The target was a TusA-related sulfurtransferase from Bacillota.

Target sequence (possibly one domain of the protein): MKTVDCLGDMCPIPIIKTRKALKKTEPGETIKVITDHSCVLEAIKSNFKKCNITHEEVINGIWEISITKN

Starting nanobody (VHH), numbered sequentially along the chain: DVQLVESGGGLVQPGGSLRLSCAASGDISGIRYNGWYRQAPGKQRELVATINHVGRIRYADSVKGRFTISRDNAKNTVYLQMNSLRPEDTAVYYCNALEVREDSPRRLYWGQGTLVTVSS

Co-folded model of the target and the binder:
């Protein structure tokens, strides 16, 4: 399982990091993206529509986005 | 593992000031986020102030202009300067730290809390 550290990153940096991580990810595997910018969730949904995407708030203002490659 | 120890709490009159400290020890190399939270009796824990590893700071609206979060990397300590204290600031204050590493799940560490009482 891979974790992508996007704390402090503004778009498009989280998208770039996520795409790089997904290139190394096998179908059925999940990566976790950690962010403190609320725009990142919608940006990930828009850029990776073929993946299954869920999210949770770890603590106020910090989100964990789970992306599973199909 | 990471250990966090809060200090600096106490009794203060309205309008007074306190400075809280959150000293970190252990393997802190993966810490990417530090925060101060508080919990008053009968209430849910709420965000007070946060600082991430690139220096982005966030405050709850109720404390903006009165509280200041800062970090001293040489001492591995995060501070909360609390000015113009009000009775409604009375709570147990907790610090936390979020560990993020590429090959493991994130981990959230908490201190044990320090009591702040604002009363005449």
């Amino acid at each position: 399982m891979k974790t992508v550290d996007c704390l402090g990153d503004m778009c498009p940096i989280p998208i770039i990091k996520t795409r790089k991580a997904l290139k190394k990810t096998e179908p059925g595997e999940t990566i976790k993206v950690i962010t403190d910018h609320s725009c990142v969730l919608e940006a990930i949904k828009s850029n990776f529509k073929k993946c299954n995407i869920t999210h949770e708030e770890v603590i106020n203002g910090i989100w964990e986005i789970s992306i599973t490659k199909n | 593992d990471v250990q966090l120890v809060e200090s600096g709490g106490g009794l203060v009159q309205p309008g007074g000031s306190l400075r809280l400290s959150c000293a970190a020890s252990g393997d802190i190399s993966g810490i990417r986020y530090n925060g101060w939270y508080r919990q008053a009796p009968g209430k849910q824990r709420e965000l007070v102030a946060t600082i991430n590893h690139v220096g982005r700071i966030r405050y709850a609206d109720s404390v903006k202009g009165r509280f200041t979060i800062s970090r001293d990397n040489a001492k591995n300590t995060v501070y909360l300067q609390m000015n113009s204290l009000r009775p409604e600031d009375t709570a147990v204050y907790y610090c936390n730290a979020l560990e993020v590493r590429e090959d493991s799940p994130r981990r959230l560490y908490w201190g044990q809390g320090t009591l702040v009482t604002v009363s005449s």

All structures and changes in binding described here came from computational prediction, and none was measured experimentally.

The first variant combined R101V and P105R in the binder's CDR3, and the calculation strongly disfavored it. Position 101 only grazed target T3, whether it held arginine or valine. P105 had rested against target M1, whereas the arginine replacing it lost that contact and made only a glancing one with T3. Proline restricts the backbone, so removing it may have loosened the loop beside the target's N-terminus, although the two substitutions could not be judged separately. The starting design remained the parent.

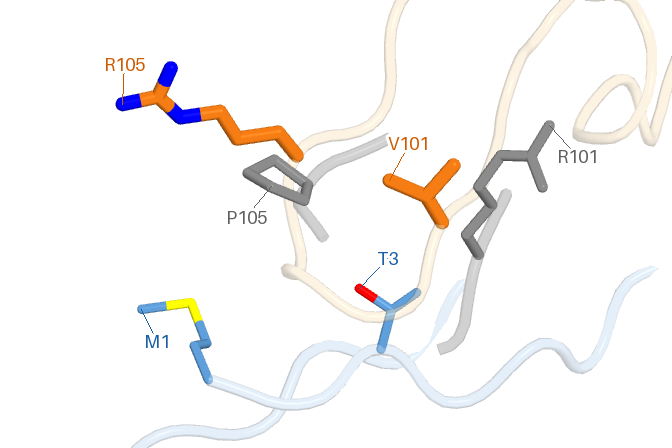
R101V and P105R near target M1 and T3, with old side chains in gray, new ones in orange and target residues in blue. The close-ups each come from a single predicted structure, whose polar contacts are dashed; a bond that most other predictions lack is treated as absent in the text.

S104E with R106P, also in CDR3, was expected to hurt considerably. Position 104 kept its backbone hydrogen bond to target T3. The binder's R106 had lain across target I34, V58 and E64 and formed salt bridges with target E56 and E64. Proline still reached I34 and E64 but lost V58 and both salt bridges, and the neighboring P105 came away from target M1. Losing a long, positive side chain at an acidic patch was a plausible cause, though the added glutamate may have contributed.

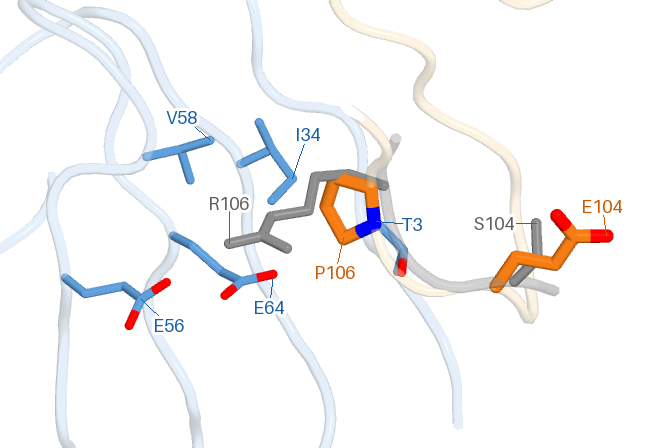
S104E and R106P with target T3, I34, E56, V58 and E64.

The calculation disfavored N96H, a single substitution at the base of CDR3. The asparagine had only brushed target I59, and the histidine settled against it. Elsewhere, binder Y33 gained contacts with target L7 and D36, and binder Y37 formed a hydrogen bond to the backbone of target N60. These gains did not explain the outcome, and they showed that a design with more contacts could still fare worse.

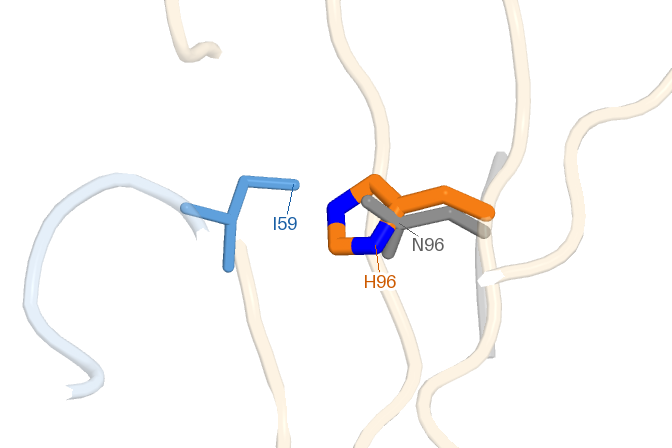
N96H beside target I59.

Pairing R58G in CDR2 with L108H in CDR3 gave a variant that was heavily disfavored. The binder's R58 had been at the fringe of target N60 and G61, and glycine made no lasting contact. H108 sat more closely against target V58 and I59 than the leucine had, while binder R106 lost its contact with target I34. A polar ring may have suited those aliphatic side chains poorly, or glycine may have made its own strand too flexible. The variant did not distinguish between these possibilities.

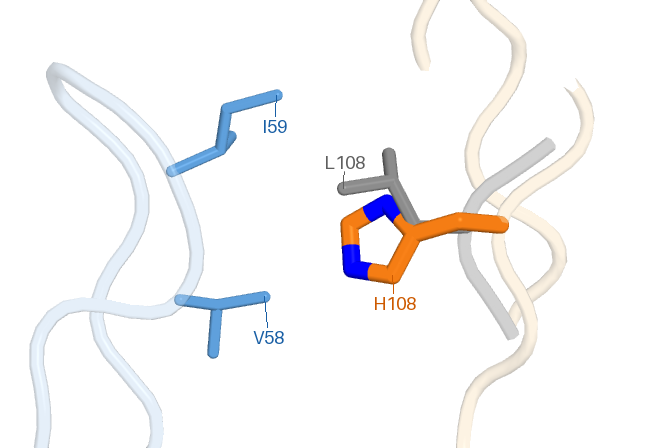
L108H next to target V58 and I59.

R58K in CDR2 together with D103Y in CDR3 was expected to help. The lysine had no persistent contact with the target. At position 103, a salt bridge to target K2 gave way to a tyrosine lying against the same residue, and framework Y37 of the binder gained a contact with target N60. An aromatic ring can cover the hydrocarbon portion of a lysine, which may be worth more than an ion pair exposed to water. Neither substitution was tested alone, so the credit belonged to the pair. This variant became the parent.

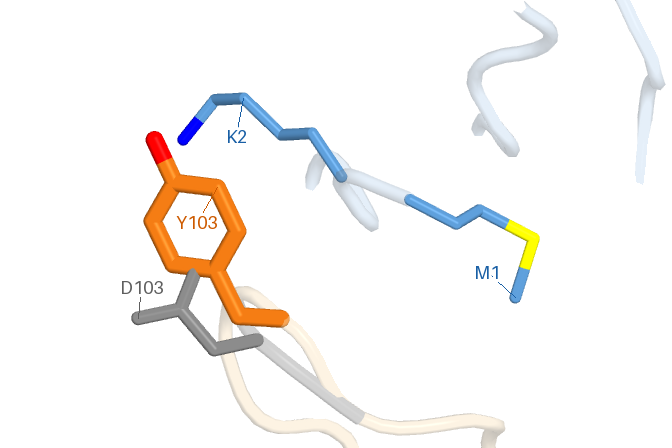
D103Y with target M1 and K2.

Two CDR3 substitutions, N96Y and V100I, were introduced into this parent, and the result was disfavored by the calculation. Y96 leaned on target I59, and I100 added target L7 to the valine's contacts with D5 and I34. Binder Y33 gained contacts with target L7 and D36, including a hydrogen bond to the latter. However, binder Y37, R56 and R106 lost their contacts with target N60, H37 and I34, respectively. Y33 had responded similarly to N96H, suggesting that a ring at position 96 rearranged the surrounding interface. Neither substitution was kept from this variant.

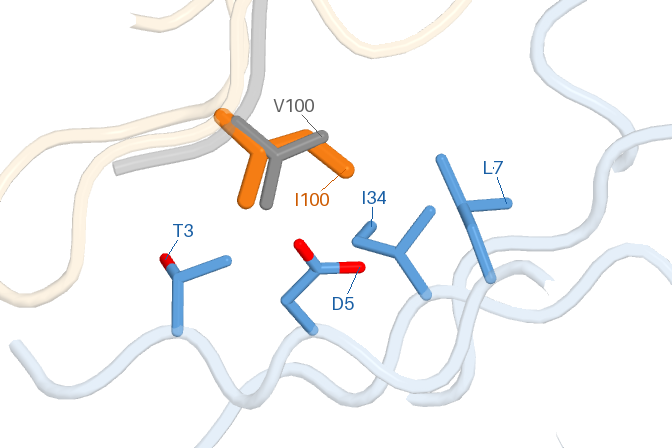
V100I among target T3, D5, L7 and I34.

Y103V, in the binder's CDR3, was expected to hurt. The tyrosine had covered target K2, but the valine made only a faint contact with M1, and the backbone hydrogen bond between binder S104 and target T3 disappeared. Hydrophobicity alone was apparently not enough here. Valine is short and branches close to the backbone, so it may have both failed to reach the lysine and altered the course of the loop.

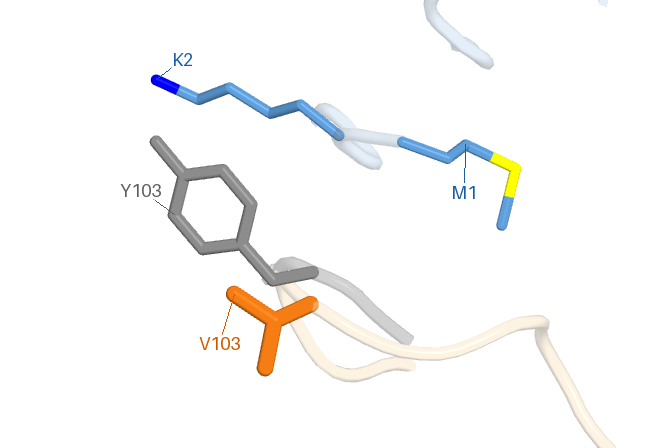
Y103V beside target M1 and K2.

The calculation came down strongly against V100N with R101L, two adjacent substitutions in CDR3. The valine had nestled against target D5 and I34, whereas the asparagine only skimmed these residues and T3. Position 101 stayed marginal to T3. The binder also lost the hydrogen bond from S104 to target T3, along with the contacts of Y37 with target N60 and L108 with target I59. A polar amide was probably a poor partner for I34, but R101L could have played a part, since both variants that removed this arginine fared badly.

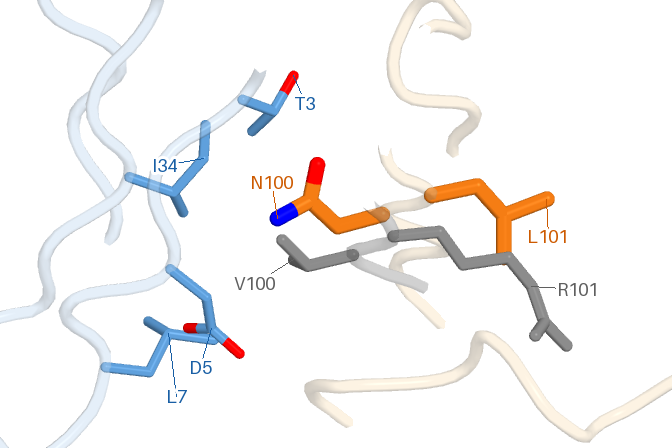
V100N and R101L with target T3, D5, L7 and I34.

V100I on its own was favored by the calculation. The isoleucine kept the contacts with target D5 and I34 and extended to L7, while binder R32 gave up its own contact with L7. One extra carbon seemed to fill the space between these nonpolar target side chains more completely. Because the same substitution had been disfavored alongside N96Y in the same parent, the comparison pointed to Y96 as the liability in that pair. The V100I variant became the parent.

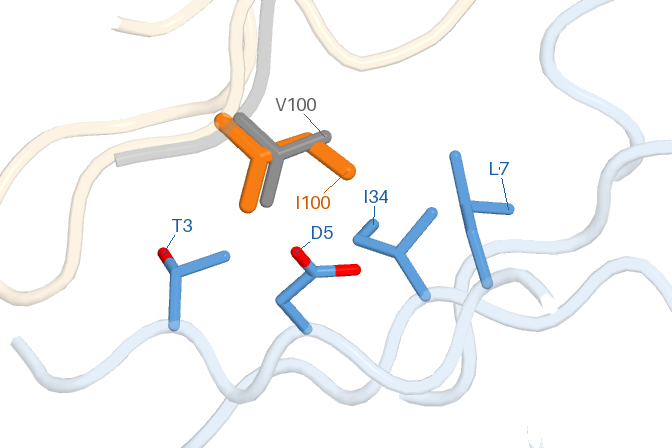
V100I with target T3, D5, L7 and I34.

V54R, in CDR2, left the predicted binding essentially unchanged. The valine had hardly reached target G8, whereas the arginine lay against it and formed a salt bridge with target D9. It also brought its positive charge close to target K17, and framework L47 of the binder lost its contact with target N60. The gains and costs may have canceled, and the parent kept its valine.

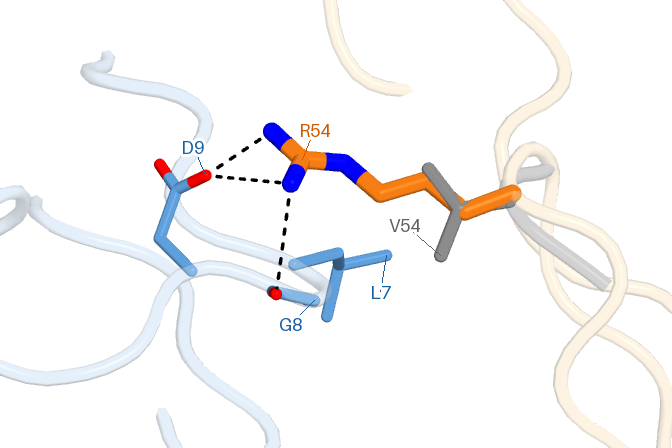
V54R near target L7, G8 and D9.

Next came I100S in CDR3, which was expected to hurt severely. Where isoleucine had engaged target D5, L7 and I34, serine made only slight contact with T3 and I34. Binder E102 lost both its packing against target K2 and its backbone hydrogen bond with T3. Binder R32 shifted its packing from target D5 to L7, and binder K58 gained a hydrogen bond to the backbone of target D36, but these did not compensate. Together with the isoleucine and asparagine variants, this suggested that a sizable nonpolar side chain at position 100 anchored CDR3.

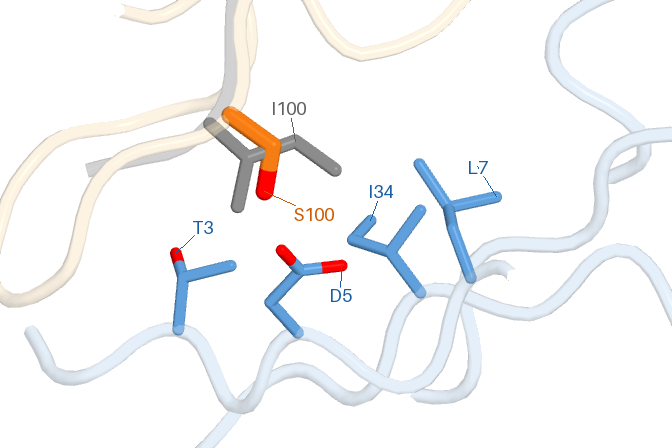
I100S among target T3, D5, L7 and I34.

A variant carrying V54Q in CDR2 and P105R in CDR3 was disfavored. The glutamine made closer contact with target G8, the arginine this time preserved the contact with target M1, and binder K58 gained a hydrogen bond to the backbone of target D36. Nothing in these contacts accounted for the decline. Both variants containing P105R had been disfavored, consistent with proline helping to shape the loop, but each also carried a second substitution.

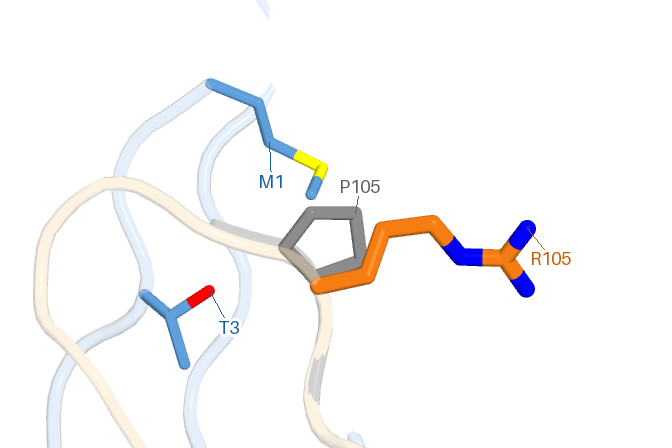
P105R beside target M1 and T3.

R32E reversed a charge in CDR1 and was expected to hurt. The arginine had lain against target D5 and formed a salt bridge with it. Glutamate lost both interactions and placed a negative charge near the aspartate. The simplest reading was that the target preferred a positive partner at this spot.

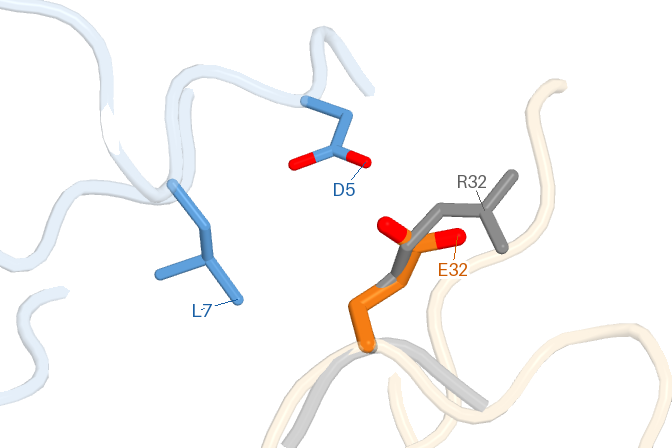
R32E with target D5 and L7.

The calculation also disfavored R32A in CDR1 combined with R56Y in CDR2. Alanine removed the salt bridge and was only just within reach of target D5 and L7, although binder H53 picked up a hydrogen bond to D5. At binder position 56, a hydrogen bond to target H37 was exchanged for tyrosine packing against D36 and H37. The outcome fitted the idea that the ion pair with D5 mattered even when no repulsion replaced it, but an effect of the tyrosine could not be excluded.

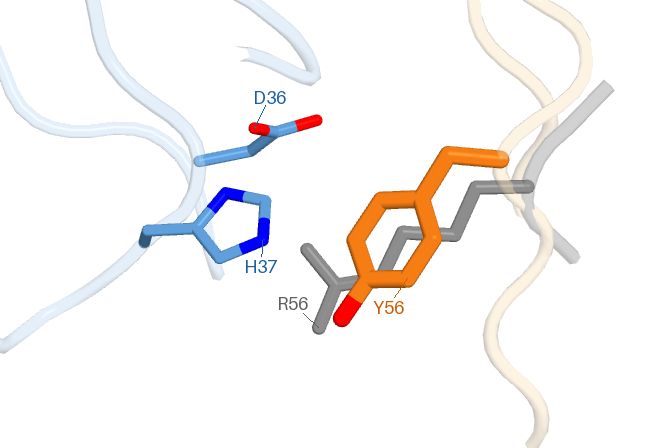
R56Y next to target D36 and H37.

E102Y, in CDR3, was favored by the calculation. The glutamate had packed against target K2, formed a salt bridge with it and shared a backbone hydrogen bond with T3. Tyrosine gave up the salt bridge but kept the other two interactions. As at position 103, a broad ring seemed to suit the lysine better than a carboxylate did, perhaps because it buried more surface and was easier to remove from water. Here the substitution was tested alone, and the variant became the parent.

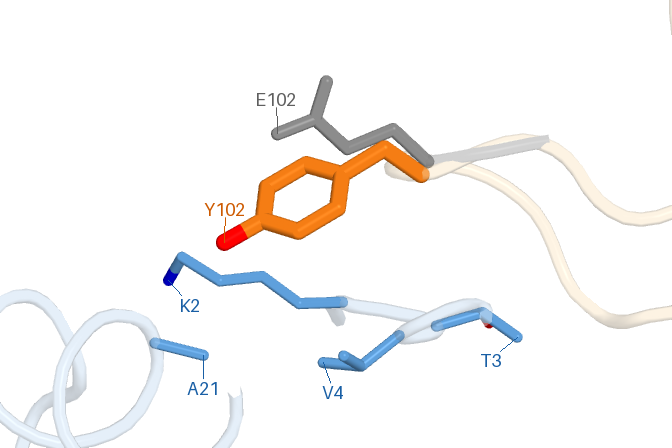
E102Y with target K2, T3, V4 and A21.

R56N in the binder's CDR2 was expected neither to help nor to hurt. In this parent, the arginine formed a salt bridge with target D36 and a hydrogen bond to H37. The asparagine made neither and merely brushed target G8. These polar contacts therefore appeared to contribute little overall, possibly because water competed for them. The arginine was retained.

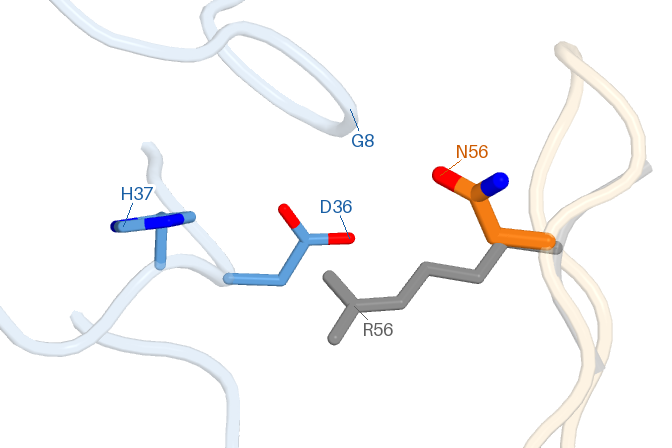
R56N near target G8, D36 and H37.

The best design overall carried R58K, V100I, E102Y and D103Y. The calculation favored it by a wide margin over the starting nanobody and modeled its interface with confidence.

Final sequence: DVQLVESGGGLVQPGGSLRLSCAASGDISGIRYNGWYRQAPGKQRELVATINHVGRIKYADSVKGRFTISRDNAKNTVYLQMNSLRPEDTAVYYCNALEIRYYSPRRLYWGQGTLVTVSS

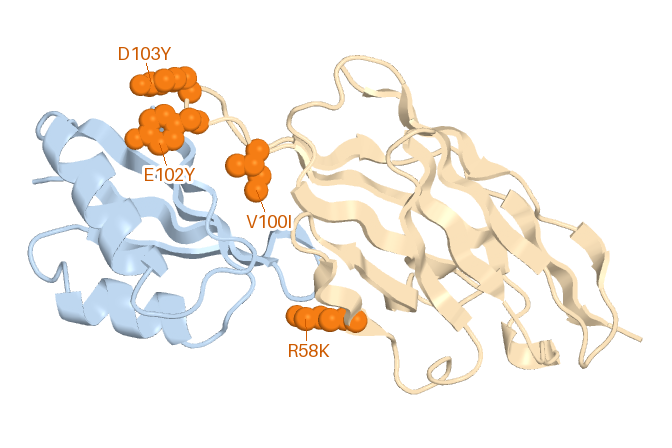
The whole final complex, with the target in pale blue, the binder in pale orange and the side chains that differ from the start as orange spheres.

Taken together, the predictions favored a binder whose CDR3 followed the target's N-terminal strand, with backbone hydrogen bonds from positions 102 and 104 to target T3. Position 100 called for a substantial aliphatic side chain against target D5, L7 and I34, and isoleucine was the best of those tried. Near target K2, tyrosine was preferred to glutamate at 102 and to valine at 103, although Y103 was not among the main contacts in the final model.

The predictions also favored keeping binder R32 opposite target D5 and, on evidence from paired substitutions only, R106 opposite target E56 and E64 and P105 against target M1. Binder Y33, L108 and W110 surrounded target I59, joined by Y37, which also met target N60 alongside L47. Binder N52 hydrogen-bonded to target D36, and H53 rested on target L7. Of these supporting residues only L108 was varied, so their importance was inferred mainly from the structure. Binder positions 54 and 56 tolerated some change without any gain.

The changes to avoid, according to the calculation, were a small polar residue at binder position 100, a negative charge facing target D5 and a bulky ring at binder position 96. An added contact or salt bridge was not in itself a reliable sign of better predicted binding.